# Side-chain swaps in a minibinder against 2-C-methyl-D-erythritol 4-phosphate cytidylyltransferase

The starting design was a 69-residue minibinder modelled against 2-C-methyl-D-erythritol 4-phosphate cytidylyltransferase from Burkholderiales. All structures were predicted, and each verdict on binding was computed from them, not measured.

Target sequence: MAGALADSGVADDTWVLVHDAARPGLPAAALGRLIDACLADPVGGLLALPVADTVKGGHERVERTLDRNGLWLAQTPQMFRAGVLRDALTAASVSGAVVTDEASAIEAAGYAPLLVPGAMRNFKVTWPDDFELMEKWL

Starting design: GAEDVERTARFMEELLLELIRAGKLPAKSVRIGPLRVVGGRPTILLRAYLEEDDDDDPYAVIFRSPPPQ

Predicted structure:
């Protein structure tokens, strides 16, 4: 991602939305909510769903039930200023920090992204890249 | 795959155009860029512009990242 930002010639203050190609079901209303919230915010944010089900921690067997209050499942798009995102991704790479998404790099840089309500339809598709199987399901 | 990125970029372009028509995105046009391989991953860049004829001053830029692992 940092290389894509550098190669694009995007100004530091331009808003950047990063979206996972495996999420083909993004509704326009969810995208609109993200844009509206982030344009009014100094940091930016991501689409996310609050955890609705009980969360278990453990290995092979349950070790505990985790408190789900305040837990969210991250989605994309994730929306940030280009300069902040580039600097955050670069800093994470230099420090060797493991980041799982763009927001986690922003968090590692000391920011707190907005959580914006996403949509159930915006789930990550993990099927094989067989377009015929996807068409039959739809 | 590269086909997934292209398909999702076209869906994103249509969503952005829908928001522009509804007056919910302060932009006038959207352009979809060419497919490129960045860090071994297929990537497409979309740009949204404040003015229809202003190629040099994008208001918002949308990157199409490969799926995270």
């Amino acid at each position: 991602m940092a290389g894509a930002l550098a190669d694009s010639g995007v100004a530091d203050d331009t808003w950047v939305l990063v979206h996972d190609a495996a999420r083909p079901g993004l509704p326009a209303a969810a995208l609109g909510r993200l844009i509206d919230a982030c344009l009014a915010d100094p940091v930016g944010g991501l689409l996310a769903l609050p955890v609705a089900d009980t969360v278990k921690g453990g290995h092979e067997r349950v070790e505990r039930t985790l408190d789900r209050n305040g837990l969210w499942l991250a989605q994309t798009p994730q929306m940030f200023r280009a300069g902040v995102l580039r600097d955050a991704l670069t800093a994470a790479s230099v420090s060797g920090a493991v980041v799982t998404d763009e927001a986690s790099a922003i968090e590692a840089a000391g920011y707190a992204p907005l959580l914006v309500p996403g949509a159930m339809r915006n789930f990550k598709v993990t099927w094989p890249d067989d377009f015929e199987l996807m068409e039959k399901w739809l | 795959g590269a086909e997934d990125v292209e398909r999702t970029a076209r869906f994103m372009e249509e969503l952005l155009l829908e928001l522009i028509r509804a007056g919910k995105l302060p932009a006038k046009s959207v352009r979809i860029g060419p497919l490129r391989v960045v860090g071994g991953r297929p990537t497409i860049l979309l740009r949204a512009y404040l003015e229809e004829d202003d190629d040099d001053d994008p208001y918002a830029v949308i990157f199409r990242s490969p799926p995270p692992q």

The binder's first helix lay along a target loop and the helix after it. Binder V5 and T8 met target A21, R7 reached target F131, and F11, M12, L15 and L19 covered a largely nonpolar stretch from target H19 to G32. Binder L25, P26 and Y59 rested against target I35 or L39, while V38 and R47 met the target's N-terminal helix. Each trial modified the best design so far, called the reference.

## Trial 1: L19D/L25D

L19D/L25D was predicted to destabilize the complex and was dropped. Binder L19 had covered target L31 and G32, and L25 had touched target I35. The variant could not be placed reliably, so its contacts were unknown, but charged groups probably suited this nonpolar surface poorly.

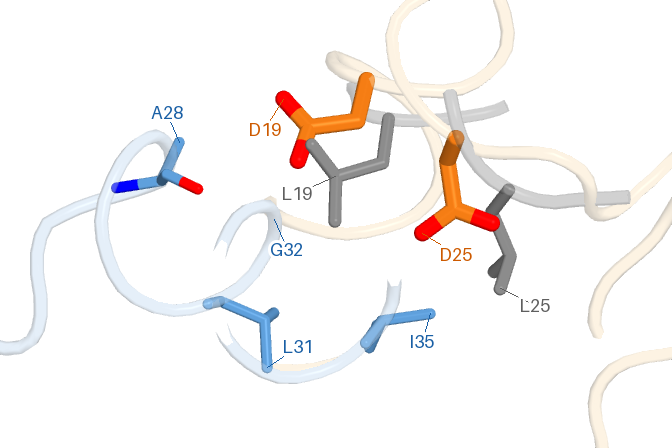
L19D/L25D near target A28, L31, G32 and I35, with old side chains gray, new ones orange and target residues blue. Each close-up shows one of several predicted models, with close polar atoms joined by dashes; the text counts only contacts that most of the models share.

## Trial 2: D4M

D4M was predicted to stabilize the complex and entered the reference. The aspartate had only grazed target A21, whereas methionine lay against both A21 and A22, plausibly a better match for their methyl groups. Elsewhere, binder D57 and R64 gained backbone hydrogen bonds with target T14 and H19, respectively. Binder A60 reached target V10, and V38 left target G3.

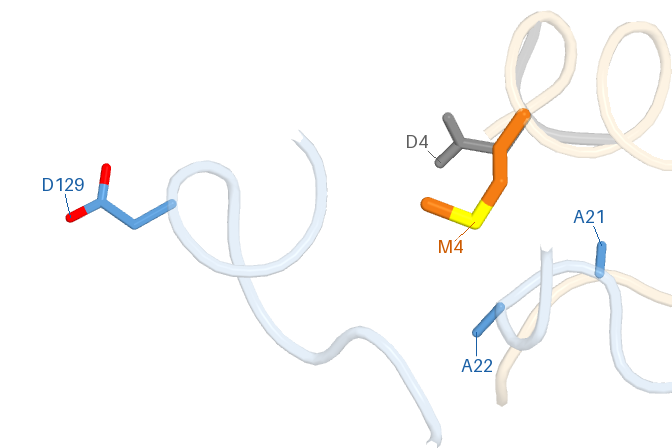
D4M beside target A21, A22 and D129.

## Trial 3: L19A/V38A/I62L

The prediction for L19A/V38A/I62L was a destabilized complex, so the reference stood. Binder A19 lost the leucine's hold on target L31 and G32, while A38 still touched target A4. Binder L62 kept its backbone pairing but lost target L5. Shortening residue 19 was a likely cost, although it was not tested alone.

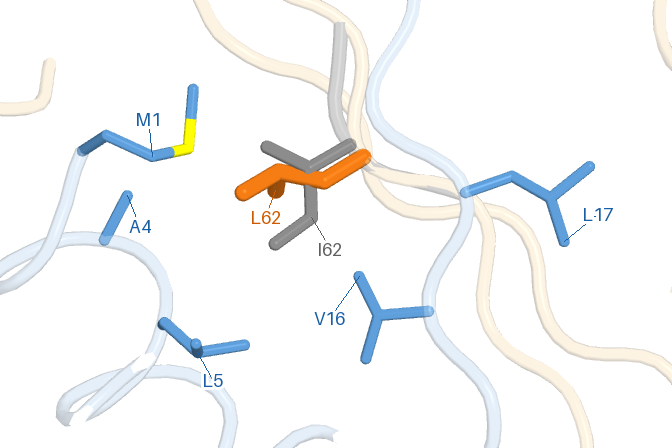
I62L among target M1, A4, L5, V16 and L17.

## Trial 4: T8A/M12F/V61M

T8A/M12F/V61M left predicted stability about the same and was not kept. Alanine removed the hydroxyl that had bonded to the backbone of target A21, while the larger F12 added target P77. Binder M61 touched target L17 as valine had. The effects may have been small or may have cancelled.

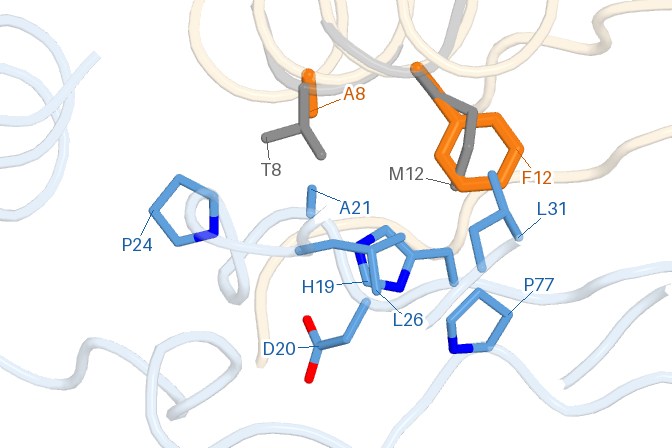
M12F and T8A near target H19, A21, L26, L31 and P77.

## Trial 5: A60V/F63V

A60V/F63V was predicted to stabilize the complex greatly, and both swaps were carried forward. In the binder's fourth strand, V60 kept its backbone bonds to target W15 and L17 and touched target T14 as well as V10. Binder residue 63 moved from target H19 to A21. Valine favors an extended backbone and may have steadied the strand pairing, but neither swap could be credited separately.

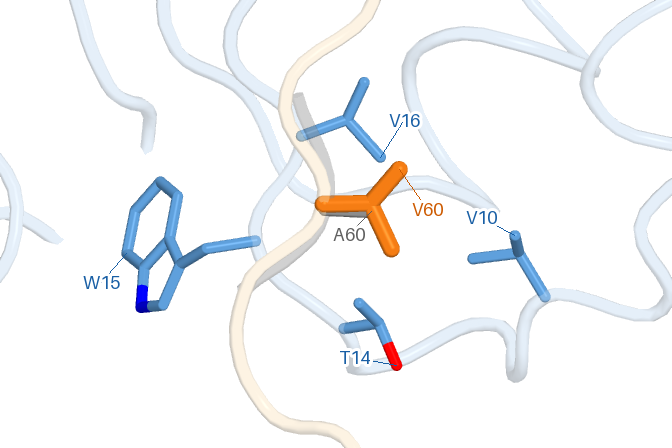
A60V beside target V10, T14, W15 and V16.

## Trial 6: R64M

With R64M, predicted stability hardly moved, and arginine stayed. Either residue touched target M1 and paired with target H19 and A21 through the backbone, suggesting that the charge mattered little. New contacts from binder L45 and I62 to the target's N-terminal helix brought no evident benefit.

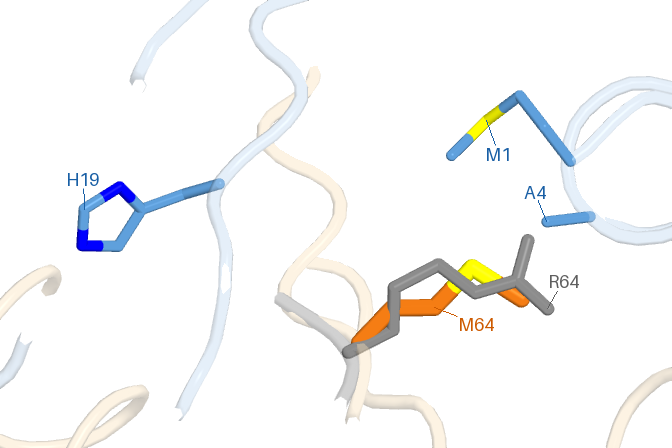
R64M near target M1, A4 and H19.

## Trial 7: M4L/Y59W/V61I

M4L/Y59W/V61I was predicted neither to stabilize nor to destabilize the complex, and the reference was retained. The broader W59 added target L17, I35 and M79, while binder L4 met target A21 and A22, and I61 stayed on target L17. Contacts lost by binder L25, R47 and I62 may have offset the gains.

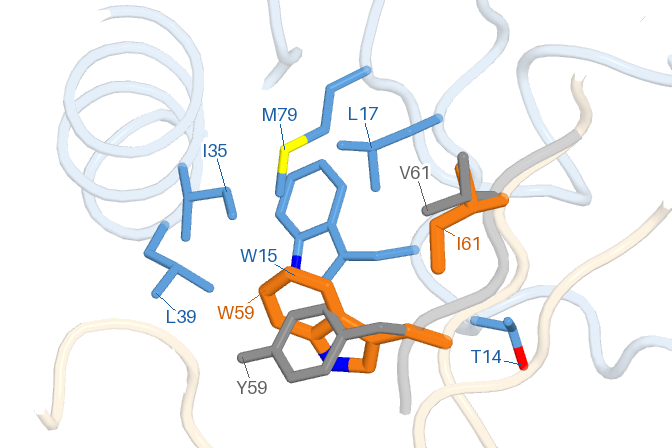
Y59W and V61I near target W15, L17, I35, L39 and M79.

## Trial 8: D57N

D57N made no appreciable difference to predicted stability and was set aside. The binder's loop aspartate by now only brushed target T14, whereas asparagine formed a backbone hydrogen bond to it. Binder P66 also reached target K124. These additions did not explain the flat result.

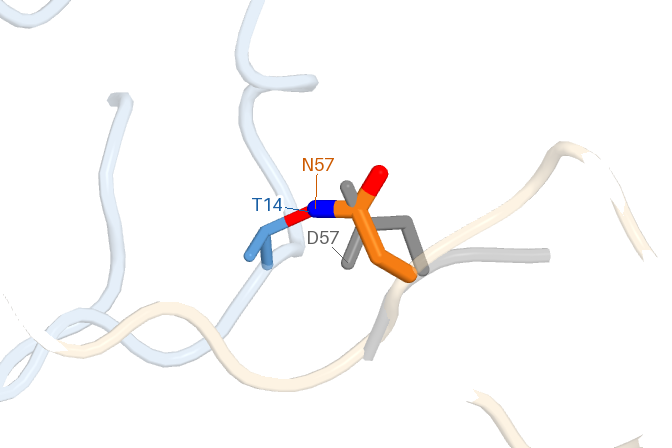
D57N beside target T14.

## Trial 9: I62V

Predicted stability held steady after I62V, which was not adopted. The shorter side chain lost target L5 and V16 but kept target M1 and the backbone bonds to target L17 and H19. Strand pairing appeared to matter more here than side-chain reach.

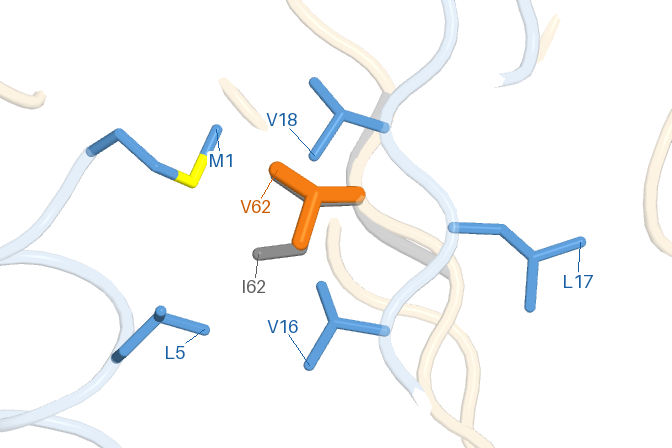
I62V among target M1, L5, V16, L17 and V18.

## Trial 10: L45Q/R47L

L45Q/R47L was predicted to leave stability unchanged, so the reference remained. In the binder's third strand, residue 45 skimmed target S8 before and after, while L47 gave up arginine's hydrogen bond to that serine's backbone. The bond seemed dispensable.

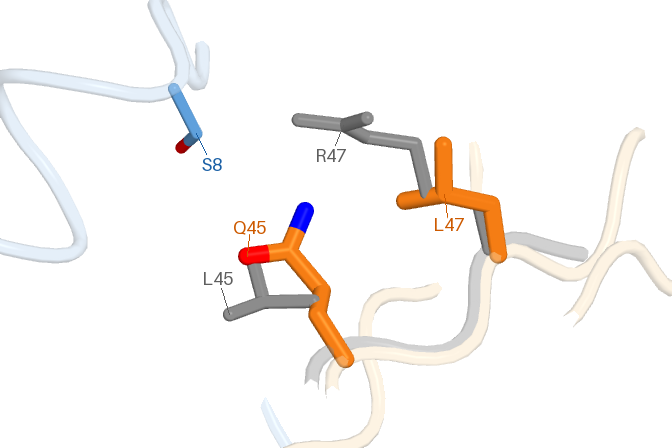
R47L and L45Q beside target S8.

## Trial 11: F11D/D57P/P58V

Together, F11D/D57P/P58V were predicted to stabilize the complex, giving a new reference. Binder V58 gained backbone pairing with target W15, and P57 formed a backbone hydrogen bond to target T14. Unlike proline, valine has a backbone NH, so the swap at 58 may have extended the paired strand.

Binder D11 gave up nearly all of phenylalanine's contact with target P24, G25 and L26, and M12 also left target L26. The strand gains perhaps outweighed such losses, but no swap was isolated.

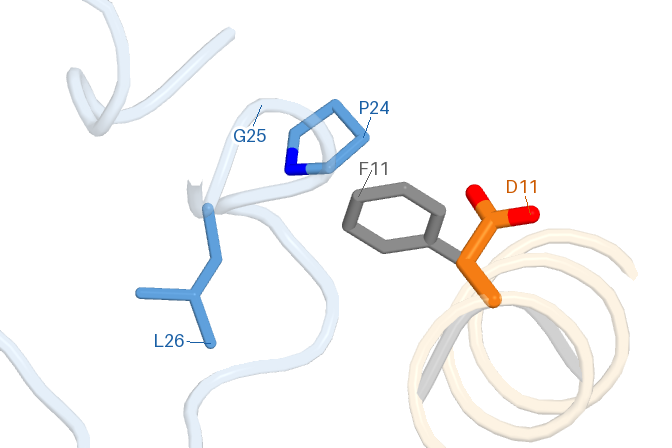
F11D beside target P24, G25 and L26.

## Trial 12: T8A

On its own, T8A was neutral for predicted stability, and threonine stayed. Alanine still touched target A21 but lost the hydrogen bond to its backbone. In keeping with trial 4, the hydroxyl appeared to contribute little.

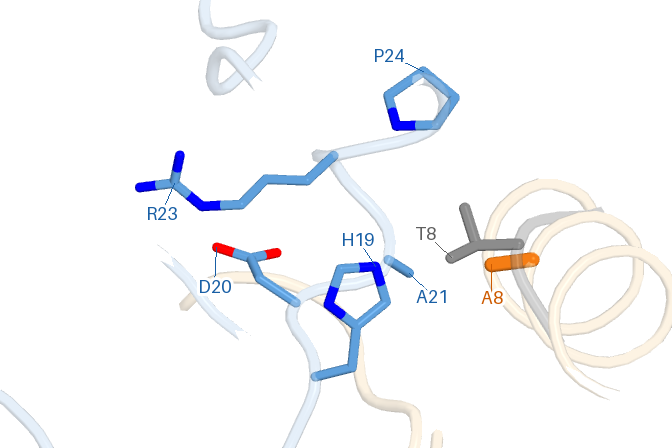
T8A near target H19, D20, A21, R23 and P24.

## Trial 13: L19Y/R47L/V60Y

L19Y/R47L/V60Y was predicted to destabilize the complex and was discarded. Binder Y19 hydrogen-bonded to the backbone of target A28 and G32 but lost target L31. Binder Y60 kept its pairing and added target L5, S8 and V16, while L47 made no lasting contact. Since R47L had been tolerated in trial 10, one or both bulky tyrosines were the likelier cause.

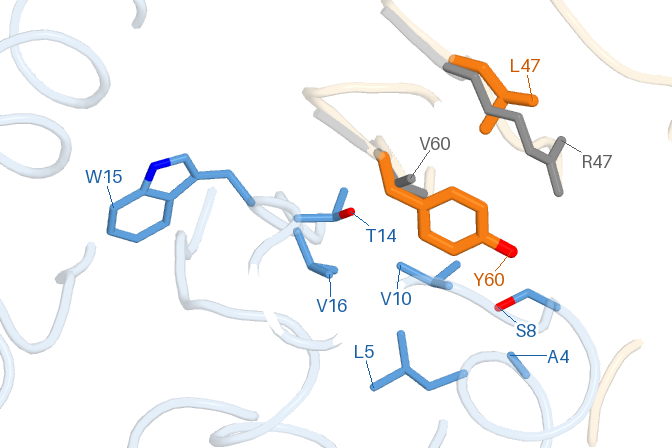
V60Y and R47L near target L5, S8, V10, W15 and V16.

## Trial 14: L19Y/Y59F

For L19Y/Y59F, the predicted effect was destabilizing, and neither swap was kept. Binder Y19 again traded target L31 for a hydrogen bond to target G32. Binder F59 exchanged target L39 for L17 and I35, and V58 lost its pairing with target W15. The recurring loss of target L31 pointed toward position 19 without proving it responsible.

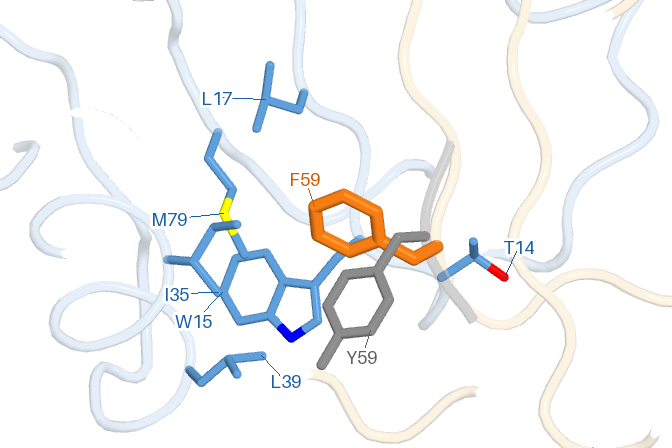
Y59F among target W15, L17, I35, L39 and M79.

## Trial 15: I62T

I62T produced no clear shift in predicted stability and was not retained. Threonine lost target A4 and V16 but preserved the contact with target M1 and the backbone pairing. Like isoleucine and valine, it is beta-branched, which may have sufficed to maintain the strand.

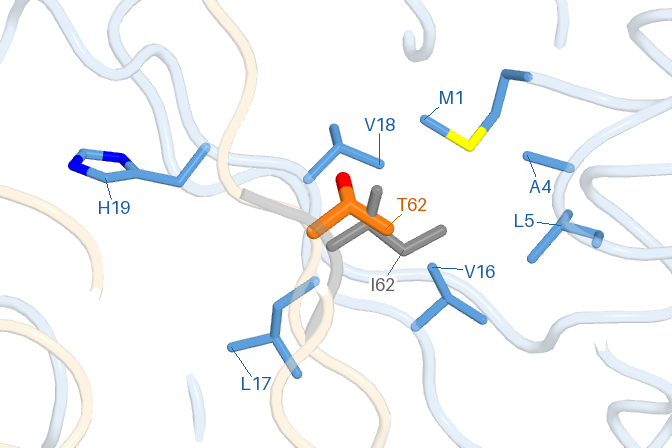
I62T near target M1, A4, V16, L17 and H19.

## Trial 16: V5S/L45Q/Y59W

V5S/L45Q/Y59W roughly matched the reference in predicted stability and did not replace it. The polar S5 and Q45 largely withdrew from target A21 and S8, respectively, while W59 added target L17 and I35. As in trial 7, wider coverage by tryptophan came with losses elsewhere and no net gain.

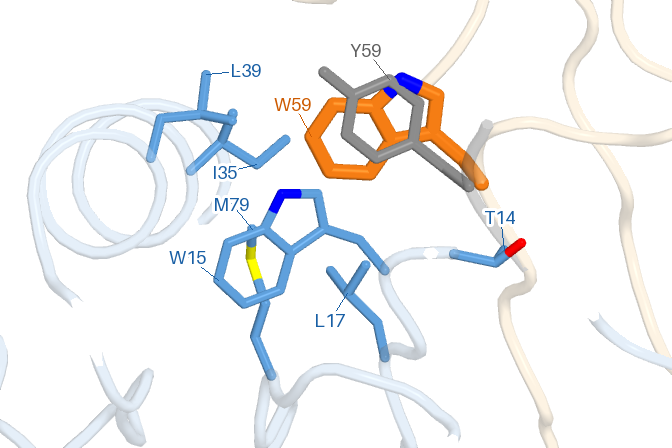
Y59W among target W15, L17, I35, L39 and M79.

## Trial 17: M4I/V61M

After M4I/V61M, the complex was predicted to be about as stable as before, and the reference stood. Binder I4 kept target A21 but lost A22 and W127, while the longer M61 reached target L31 as well as L17. Reach gained at one site may have balanced reach lost at the other.

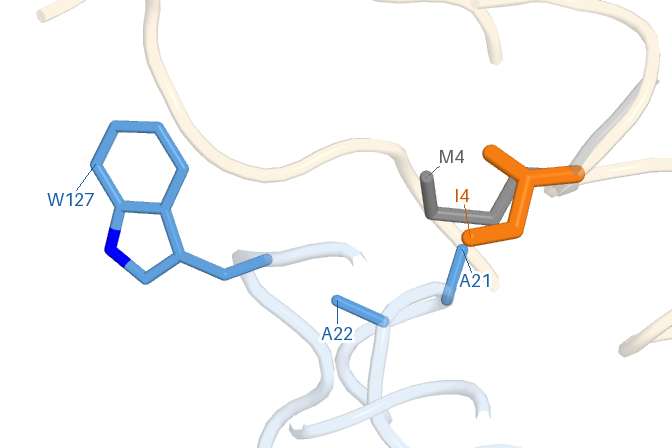
M4I beside target A21, A22 and W127.

## Trial 18: Y59F/R64L/P66H

Y59F/R64L/P66H had little predicted effect on stability and was set aside. Binder F59 kept target W15, L39 and M79, suggesting that tyrosine's hydroxyl was unnecessary. Binder L64 lost target M1 but stayed paired through its backbone, and residue 66 moved from target A22 and K124 to D20.

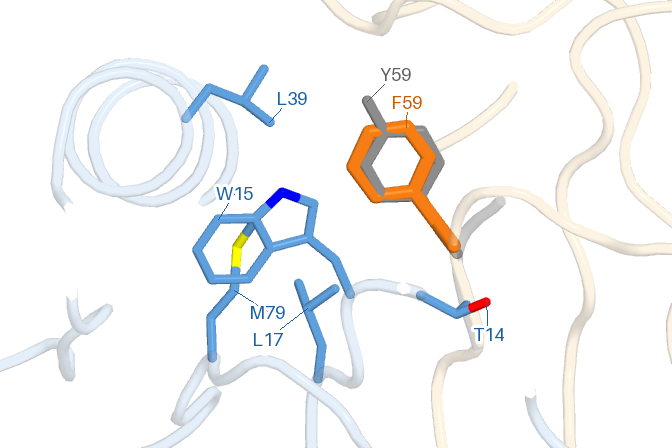
Y59F near target T14, W15, L17, L39 and M79.

## Trial 19: E18A/V38L/S65D

E18A/V38L/S65D left predicted stability essentially level and was not carried forward. Binder residues 18 and 65 had little or no target contact in either form, and L38 kept target A4 but lost G3. Binder R64 gained salt bridges to target D20 and E102 without an overall benefit.

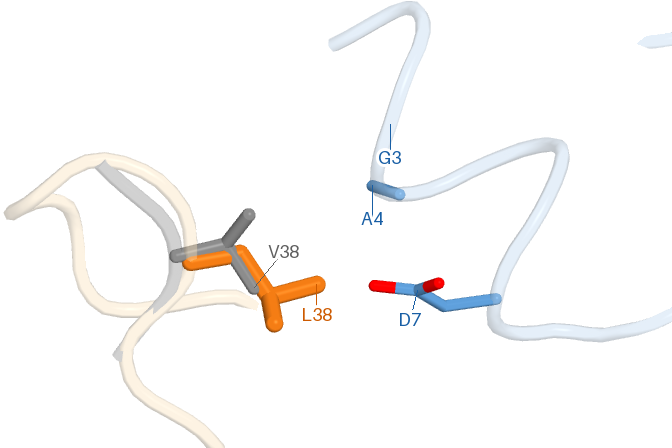
V38L beside target G3, A4 and D7.

## The best design and what the target favors

The best design came from trial 11 and carried D4M/F11D/D57P/P58V/A60V/F63V. It was predicted to form a far more stable complex than the start, with a confidently modelled interface.

Final design: GAEMVERTARDMEELLLELIRAGKLPAKSVRIGPLRVVGGRPTILLRAYLEEDDDDPVYVVIVRSPPPQ

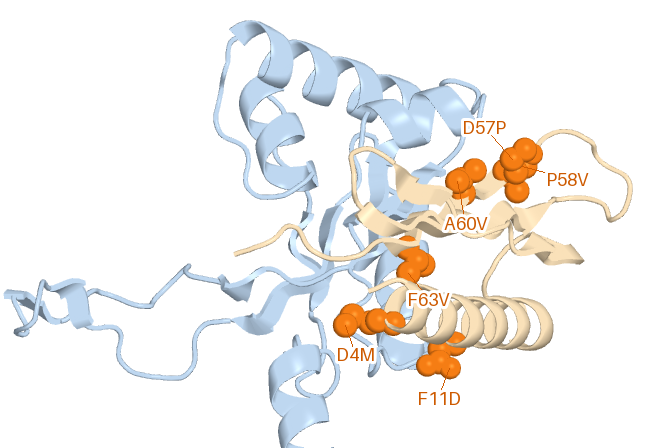
The final complex, with the target pale blue, the binder pale orange and side chains that differ from the start as orange spheres.

The predictions favored a binder strand, residues 58 to 64, paired through its backbone with target W15 to A21. Valines at 58, 60 and 63, preceded by proline at 57, featured in the stabilizing combinations. Position 62 tolerated smaller beta-branched residues, 61 accepted several nonpolar ones, and 64 needed no charge. Each aromatic tried at 59 could cover target W15 and M79.

On the binder helix, the predictions favored a nonpolar residue such as methionine at 4, beside target A21 and A22, and leucine at 19, against target L31 and G32. Every variant with a charged, small or aromatic residue at 19 fared worse, although each carried other swaps. Those replacements appeared best avoided, with similar caution for aspartate at 25 and tyrosine at 60. Extra side-chain hydrogen bonds or salt bridges were no reliable sign of greater predicted stability.